Researcher: The target is a bacterial uronate isomerase, with this sequence: MMVIFAEMDWEKGWTQQFHYGAIRNNNTRLFNQLGPDTGFDSIGTFSTAKAMSKFLNRLDTNNKLTKTIIYNLNPTDNEMIATMIGNFQDGTIAGKIQFGSGWWFLDQKDGMEKQMNSLSVLGLLSRFVGMLTDSRSFLSYPRHEYFRRTLCNLIGNDVENGLLPSSELDFIGKMVSGISYHNAKSFFRF

The starting design is a 66-residue minibinder: RRLSMFEAYERLRAEAYEILDDLGLDPDDYDPVFIIEEDGDGDIYYYLNVYKDYDDPIFIELVERA

Co-folded model of the target and the binder:
């Protein structure tokens, strides 16, 4: 049974998603009074580079590494993740290993921009799947609109400031469309 | 010895497959999300949240302390 499940996992393309870096319930008195998830959580420091490298490498070595998305909470890990995922792109699926969009405390303009800039600098932005639907939030549609506005402003400023050539607007437009919709559609089983 | 991220994910993934198999459900119809958190006392917790669809409530929630 275990061997069959492992083969099904790889063949069916079960996408692995990792969210990490929170320190939760930091006020014991108010946790005891109000319970969990009441606003006493923080961005933490969690050393993951070696463990993440070993995990991805073990799966890749055995030809068992499936589509994977990694979401950090501490933005100091942005460049580590952006470079780590590049080690495991194998050409089978465009952007097989993804650095996920800003979430929780980073689900705002600054967090989104820092994350996308790390991908732009390190060569993976064009394959980025963008912001994914979050079934826990009734407000998921407004968050997607905000993400698209942030992306367009970021890219538009780079063109205006001469960091991206205006002569490549067609390519840039295709990239923005990919990040906003098509890359995720192609990546997932939607 | 603390349970590593890799060990925790493999344990929770195997448990999720066992639950889906017991229910006669196809794992391909579900999406797992692995979460690593530290509490205020420095204890590390691993979650595997399995969704039917991201717009739906969590279908299976599994937790393990490191």
């Amino acid at each position: 049974m275990m061997v069959i499940f492992a083969e099904m996992d790889w063949e069916k393309g079960w996408t692995q998603q990792f969210h990490y870096g929170a320190i939760r319930n930091n006020n014991t008195r108010l946790f005891n009074q109000l319970g969990p998830d009441t606003g006493f959580d923080s961005i933490g420091t969690f050393s993951t580079a070696k463990a993440m490298s070993k995990f991805l490498n073990r799966l890749d070595t055995n030809n068992k590494l499936t589509k994977t998305i990694i979401y950090n909470l501490n933005p100091t890990d942005n460049e580590m993740i952006a470079t780590m995922i590049g080690n495991f792109q194998d050409g089978t699926i465009a952007g097989k290993i993804q650095f996920g969009s800003g979430w929780w405390f980073l689900d705002q303009k600054d967090g989104m921009e820092k994350q996308m800039n790390s991908l732009s600098v390190l060569g993976l932005l064009s394959r980025f799947v963008g912001m994914l639907t979050d079934s826990r939030s009734f407000l998921s549609y407004p968050r997607h609109e905000y993400f698209r506005r942030t992306l367009c402003n970021l890219i538009g400023n780079d063109v205006e400031n001469g960091l991206l050539p205006s002569s490549e607007l067609d390519f840039i437009g295709k990239m923005v469309s990919g990040i906003s919709y098509h890359n995720a559609k192609s990546f997932f089983r939607f | 010895r603390r349970l590593s991220m890799f060990e925790a994910y493999e344990r929770l993934r195997a448990e999720a497959y066992e639950i889906l198999d017991d229910l006669g459900l196809d794992p391909d119809d579900y999406d797992p999300v692995f979460i690593i958190e530290e509490d205020g006392d420095g204890d590390i917790y691993y979650y595997l949240n399995v969704y039917k669809d991201y717009d739906d409530p969590i279908f299976i929630e599994l937790v393990e302390r490191a």

How does it sit?

Modeller: All structures and effects here come from prediction, and real binding may differ. The binder's first strand pairs with the target's edge: F34, I36 and E38 make backbone hydrogen bonds along target Q17 to R24, and E37 forms a salt bridge with R24. On the binder's helix, M5, F6 and Y9 cover a largely hydrophobic patch including target F18, A51 and F55. Binder Y17 and P32 rest against target W14.

Researcher: What does D28N+Y51W+K52R do to the binder?

Modeller: It is expected to leave affinity about unchanged, so the starting design stays. In the loop, N28 still touches target K12 but loses the aspartate's hydrogen bond to target R189. Binder positions 51 and 52 only graze the target around D134, which may be why they tolerate substitution.

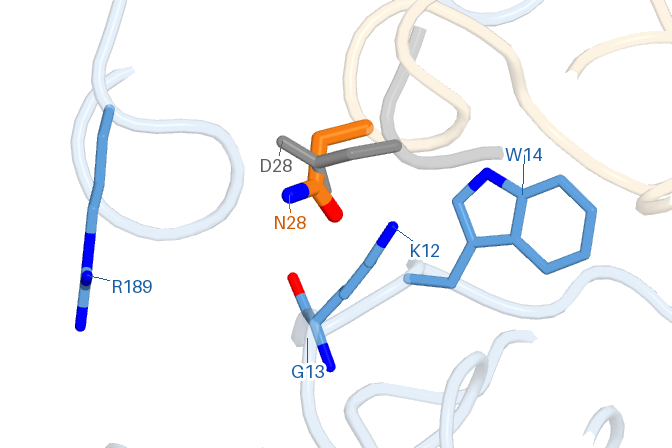
D28N beside target K12, W14 and R189, with the old side chain gray, the new one orange and target residues blue. In every panel, a dashed line is a polar contact in that particular model; some don't hold up in repeat predictions, and the text doesn't count them.

Researcher: And V33Y+E38Q, on the pairing strand?

Modeller: That is expected to reduce affinity. Binder V33 lies against target Q17 and H19, while E38 pairs with target A22 and R24. Tyrosine might crowd the strand, but the mutant has no reliable placement in which to check that.

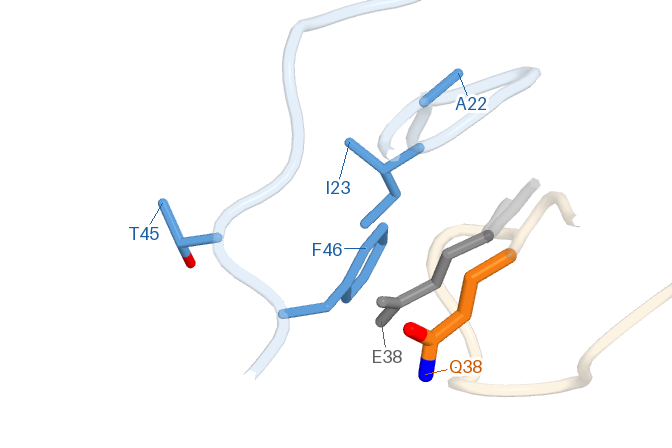
E38Q near target A22, I23 and F46.

Researcher: What about F34N+E37W+E38D?

Modeller: Affinity is expected to fall, and the docking becomes uncertain. The mutant removes both the ring that meets target F18 and the charge that pairs with target R24. Asparagine and aspartate also favor strands poorly, so any of the substitutions could contribute.

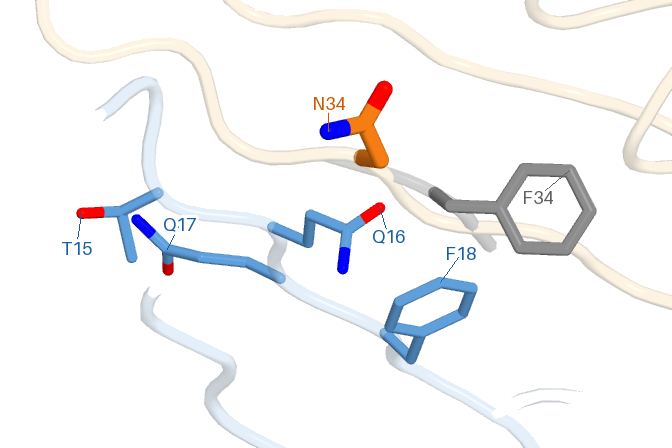
F34N laid onto the earlier design's pose, near target Q17 and F18.

Researcher: How does F34G+D56N fare?

Modeller: It too is expected to reduce affinity, with no dependable binding mode. Binder D56 has no lasting target contact, so I suspect F34G. Glycine can still make backbone hydrogen bonds, but it leaves target F18 without that ring and makes a strand more flexible.

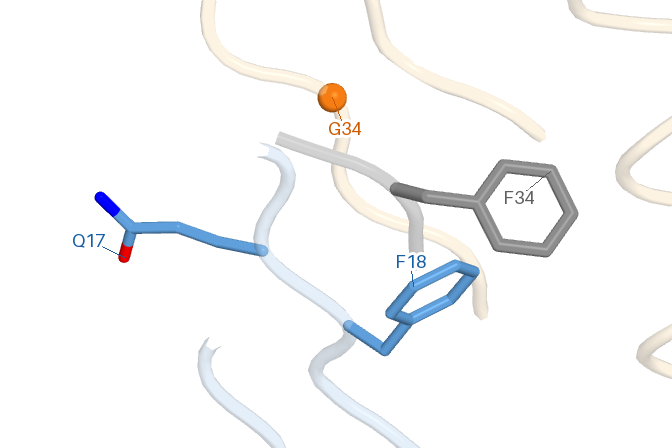
F34G beside target Q17 and F18.

Researcher: What happens with R13F+Y30V?

Modeller: Little change in affinity is expected, and the starting design remains the best design so far. The helix gives up R13's salt bridge with target D9, and Y30's hydrogen bond to target W14 goes. The binder shifts and both new side chains lie against W14, so hydrophobic contact may offset the polar losses.

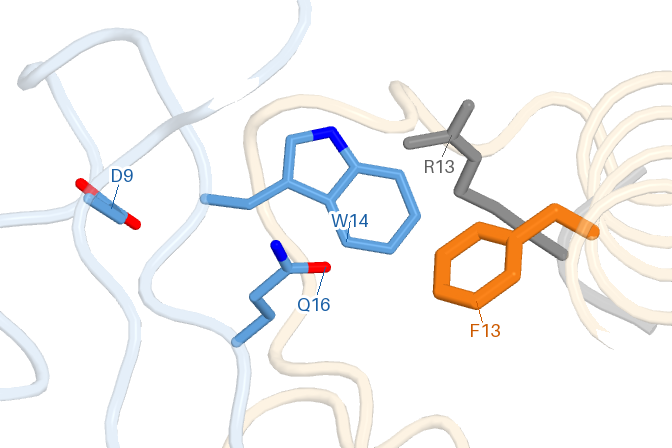
R13F with target D9, W14 and Q16.

Researcher: And D31W+E37V, both on the strand?

Modeller: Weaker binding is expected, and the mutant finds no convincing position. Binder D31 only brushes target W14, whereas E37 has the salt bridge to target R24. Valine suits a strand but cannot pair with that charge, although the bulky tryptophan could also be responsible.

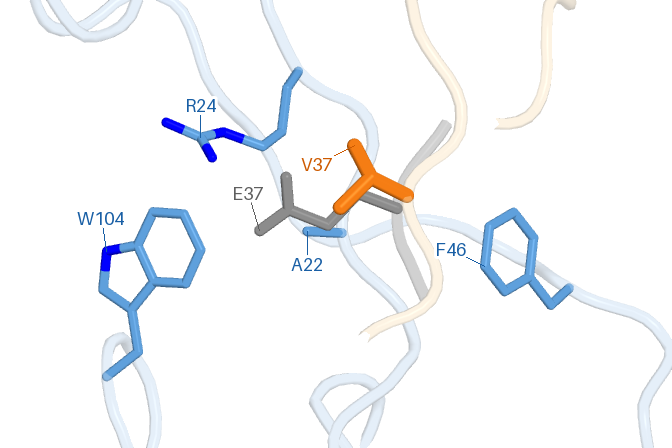
E37V near target A22, R24 and F46.

Researcher: What about D28S+G40L, in the loops?

Modeller: This is expected to enhance affinity and becomes the best design so far. S28 keeps the contact with target K12 without the bond to R189. L40 loses glycine's backbone bond to target R24 and only skims I23, R24 and N26. Those local changes explain little, but the binder shifts, bringing F6 and Y9 onto target L59, which may help.

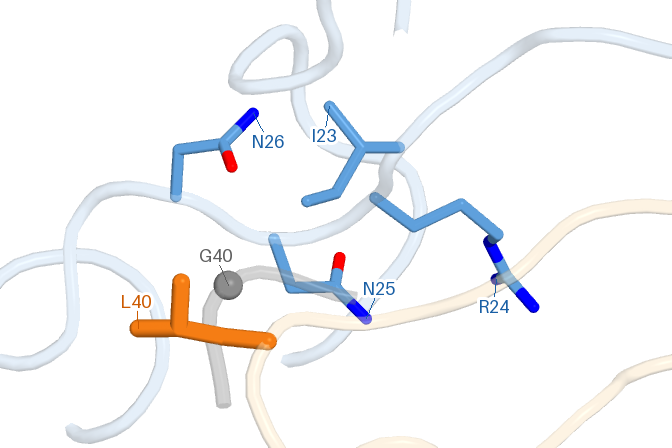
G40L beside target I23, R24 and N26.

Researcher: Building on that, what does M5I+Y30V+D39K do?

Modeller: It is expected to reduce affinity sharply, leaving no trustworthy placement. Binder M5 now touches target F55, and branched isoleucine may fit there less well. D39K puts a positive charge near target R24. Y30V was tolerated in an earlier mutant, which points tentatively to the other substitutions.

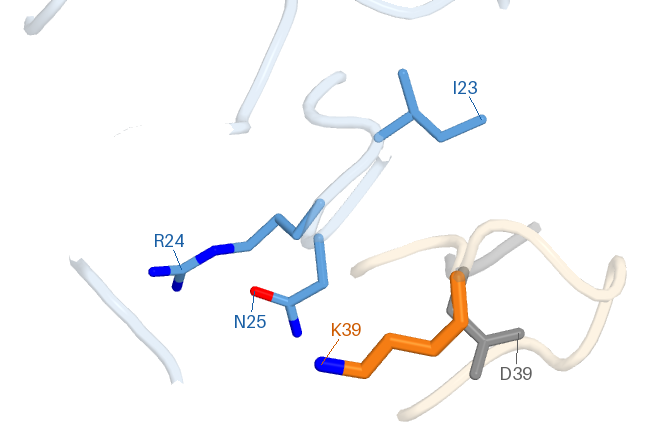
D39K near target I23, R24 and N25.

Researcher: And R13E+Y17F, on the helix?

Modeller: A drop in affinity is expected. Binder R13 lies against target W10 and W14, whereas E13 sits close to target D9, where like charges probably repel. Position 17 also trades contacts with target F5 and D9 for W14.

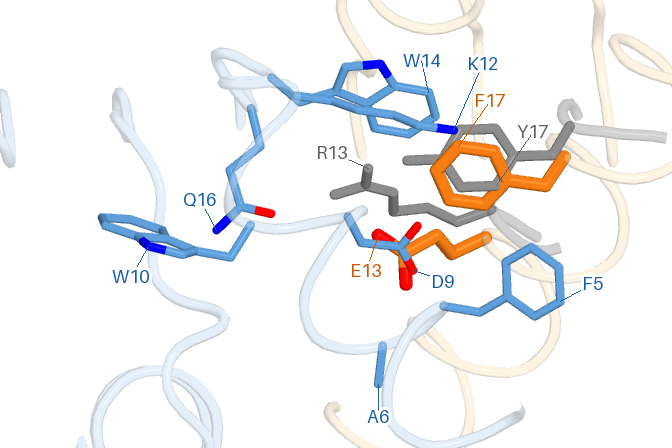
Y17F and R13E with target F5, D9, W10 and W14.

Researcher: How about F6Y+E10M+P32A?

Modeller: The combination is expected to reduce affinity. Binder Y6 stays on target R58 and L59 and adds a hydrogen bond to N62, while A32 adds a backbone bond to target T15. However, M10 cannot keep the salt bridge with target K64, and binder P27 and Y30 lose their bonds to target W14. Those losses may outweigh the gains.

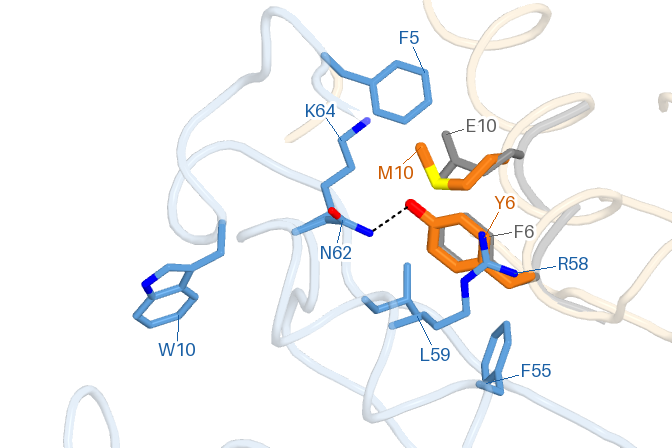
F6Y and E10M near target R58, L59, N62 and K64.

Researcher: What is the effect of F6R+Y30T+E37K?

Modeller: Much weaker binding is expected, with no credible docked arrangement. Binder F6 sits against target R58 and E37 pairs with target R24, so the mutant puts a positive charge beside each arginine. Repulsion is plausible, though Y30T also alters a residue bonded to target W14.

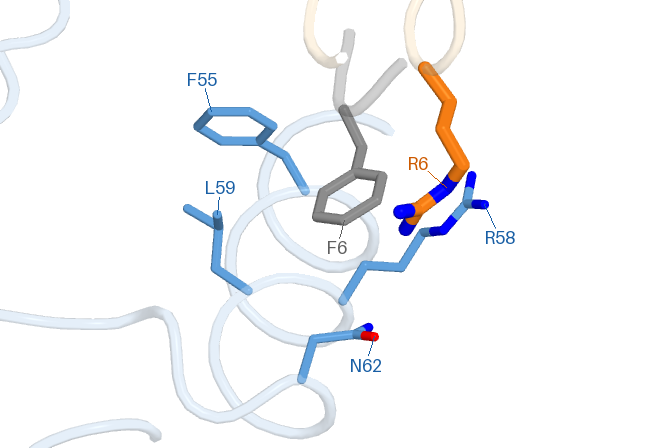
F6R laid onto the earlier design's pose, near target F55, R58 and L59.

Researcher: And E10I+R13P+E18Q?

Modeller: A large loss of affinity is expected, and the placement is unresolved. Proline lacks the backbone NH a helix needs, so it may distort the stretch where R13 meets target W10 and W14. E10I also removes the charge paired with target K64, while binder E18 has no regular target partner.

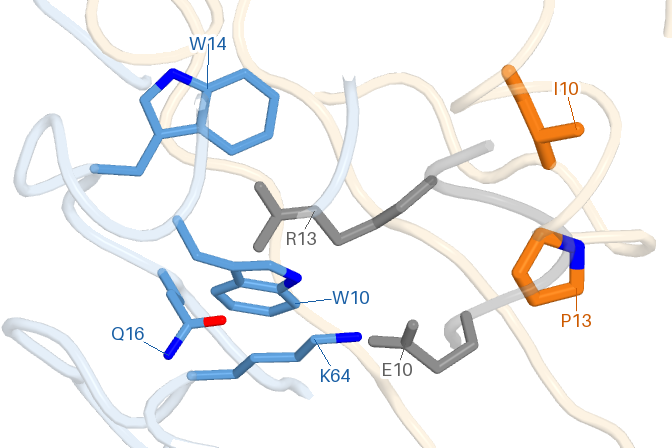
R13P and E10I laid onto the earlier design's pose, near target W10, W14 and K64.

Researcher: What about E10Q+Y17Q?

Modeller: It is expected to reduce affinity. Neutral Q10 loses the salt bridge and hardly reaches target K64. Q17 has no steady partner, where the binder's tyrosine lay against target F5 and D9. The helix thus loses contacts with no evident replacement.

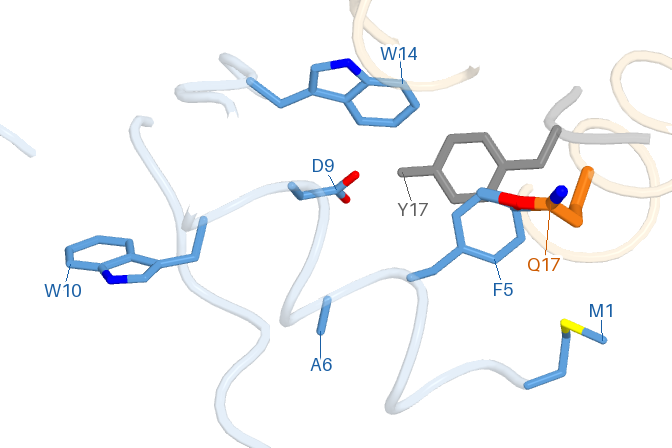
Y17Q near target F5, D9 and W14.

Researcher: How does R13M+E37M+E38R compare?

Modeller: Affinity is expected to fall steeply, and no reliable complex emerges. Binder R13's contacts with the target's tryptophans are at stake, but I suspect the strand more. E37M removes the partner of target R24, and E38R adds a positive charge where the backbone pairs with that arginine.

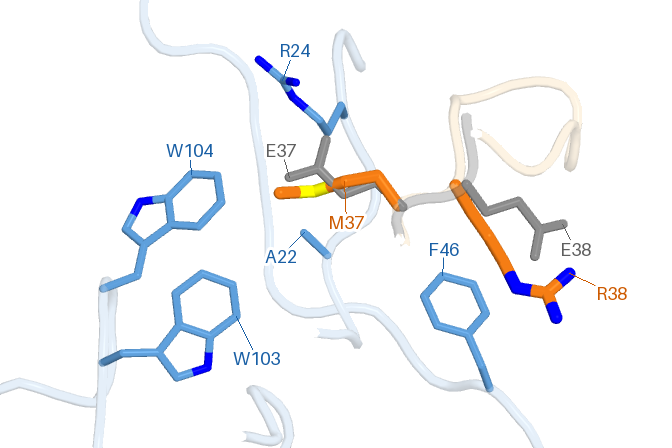
E38R and E37M near target A22, R24 and F46.

Researcher: And Y9L+D31E+P32A?

Modeller: Enhanced affinity is expected, making this the best design so far. L9 loses tyrosine's hydrogen bond to target Q16 but stays on F18 and F55. E31 gives up a bond to the backbone of target T15, and A32 gains one, since alanine has the NH that proline lacks. The binder shifts, taking F6 onto target K54 and F55, and E10 off K64. Better strand pairing may help, but P32A also appeared in a mutant predicted to be weaker, so it cannot take sole credit.

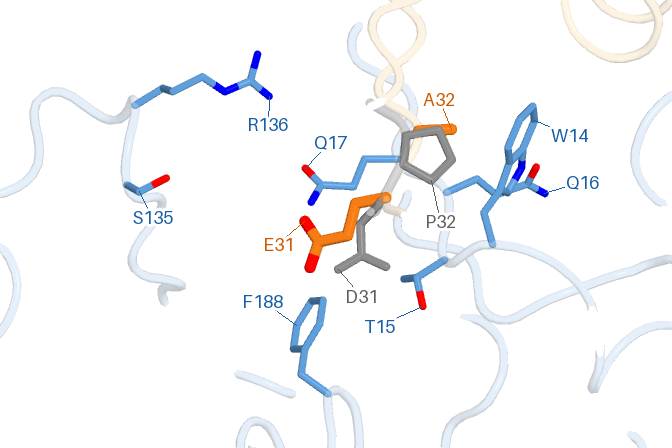
P32A and D31E beside target W14, T15, Q16 and Q17.

Researcher: From there, what does E10M+I36L do?

Modeller: It is expected to enhance affinity further and becomes the new best design so far. Binder E10 now faces target F55, and methionine extends that contact to R58 and L59. Unlike the earlier E10M, it has no K64 salt bridge to sacrifice, which may explain the difference. L36 keeps its contacts with target H19 and Y20 and adds a backbone bond to G21, so either substitution could contribute.

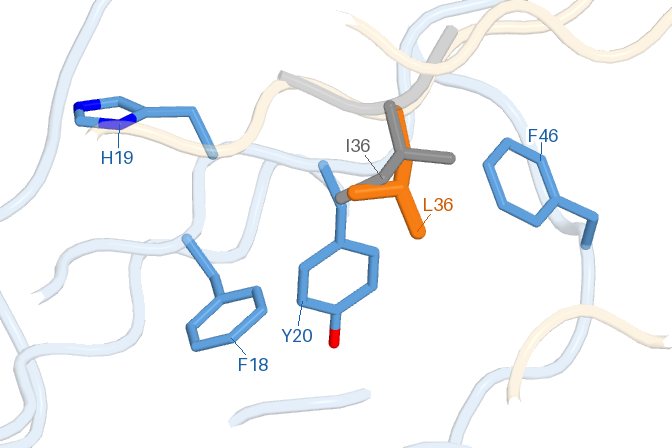
I36L with target F18, H19, Y20 and F46.

Researcher: What about the conservative substitutions F6L+R13K+F34I?

Modeller: They are expected to reduce affinity greatly. L6 keeps the same target partners, but K13 no longer reaches target F55, and I34 loses target W14 despite retaining its backbone bonds. Binder M5 also leaves target F46 and T48. The smaller side chains probably fill this aromatic surface less completely.

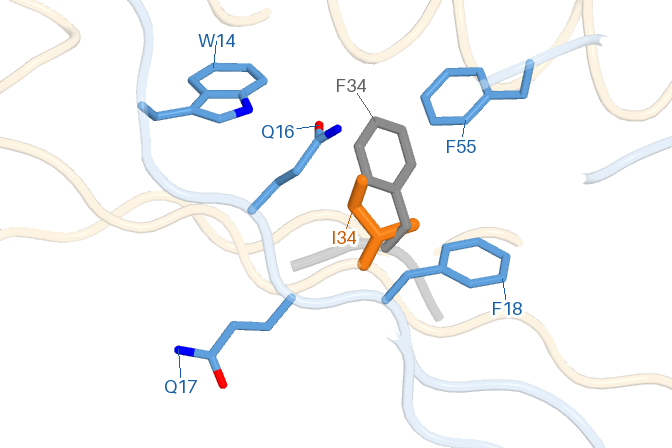
F34I near target W14, F18 and F55.

Researcher: And P27V+E38L?

Modeller: Affinity is expected to stay about level, so the best design so far stands. L38 keeps the backbone bonds to target A22 and R24 and the contacts with I23 and F46, suggesting that glutamate's charge is dispensable here. V27 touches target G13 and W14 but loses the backbone bond to W14. Extra contact with target F46 may balance the lost bonds around this loop.

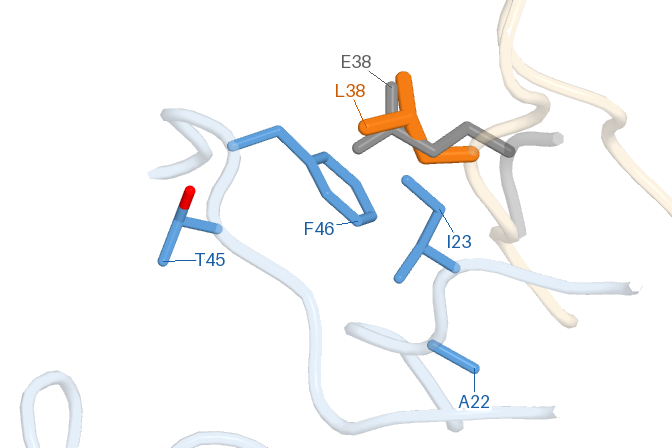
E38L beside target A22, I23 and F46.

Researcher: Which design is best overall?

Modeller: The one carrying D28S+G40L, Y9L+D31E+P32A and E10M+I36L. Its interface is confidently predicted, and its expected affinity is far higher than the starting design's: RRLSMFEALMRLRAEAYEILDDLGLDPSDYEAVFILEEDLDGDIYYYLNVYKDYDDPIFIELVERA

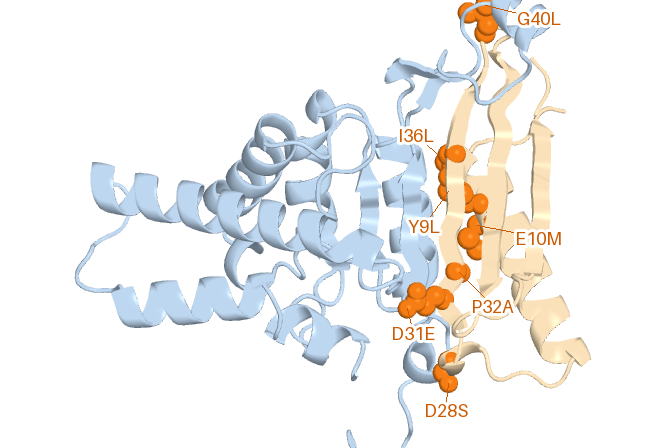
The final complex, with the target pale blue, the binder pale orange and side chains that differ from the start as orange spheres.

Researcher: So what does this target want from a binder?

Modeller: The predictions favor a strand whose backbone pairs along target T15 to R24, through binder positions 30, 32, 34, 36 and 38. That goes with a free NH at 32, a large aromatic at 34 against target W14 and F18, and leucine at 36 against target Y20. They also favor glutamate at 37 facing target R24. Every mutant replacing F34 or E37 is predicted to be weaker, though each has other substitutions too.

On the helix, they favor hydrophobic M5, F6, L9 and M10 over the target surface around F55, with a long side chain such as R13 reaching target W14, F55 and L59, and Y17 against W14. Methionine at 10 appears useful once that position faces F55. The predictions argue against proline within the helix, smaller side chains at 34, negative charge near target D9, and positive charge facing target R24 or R58.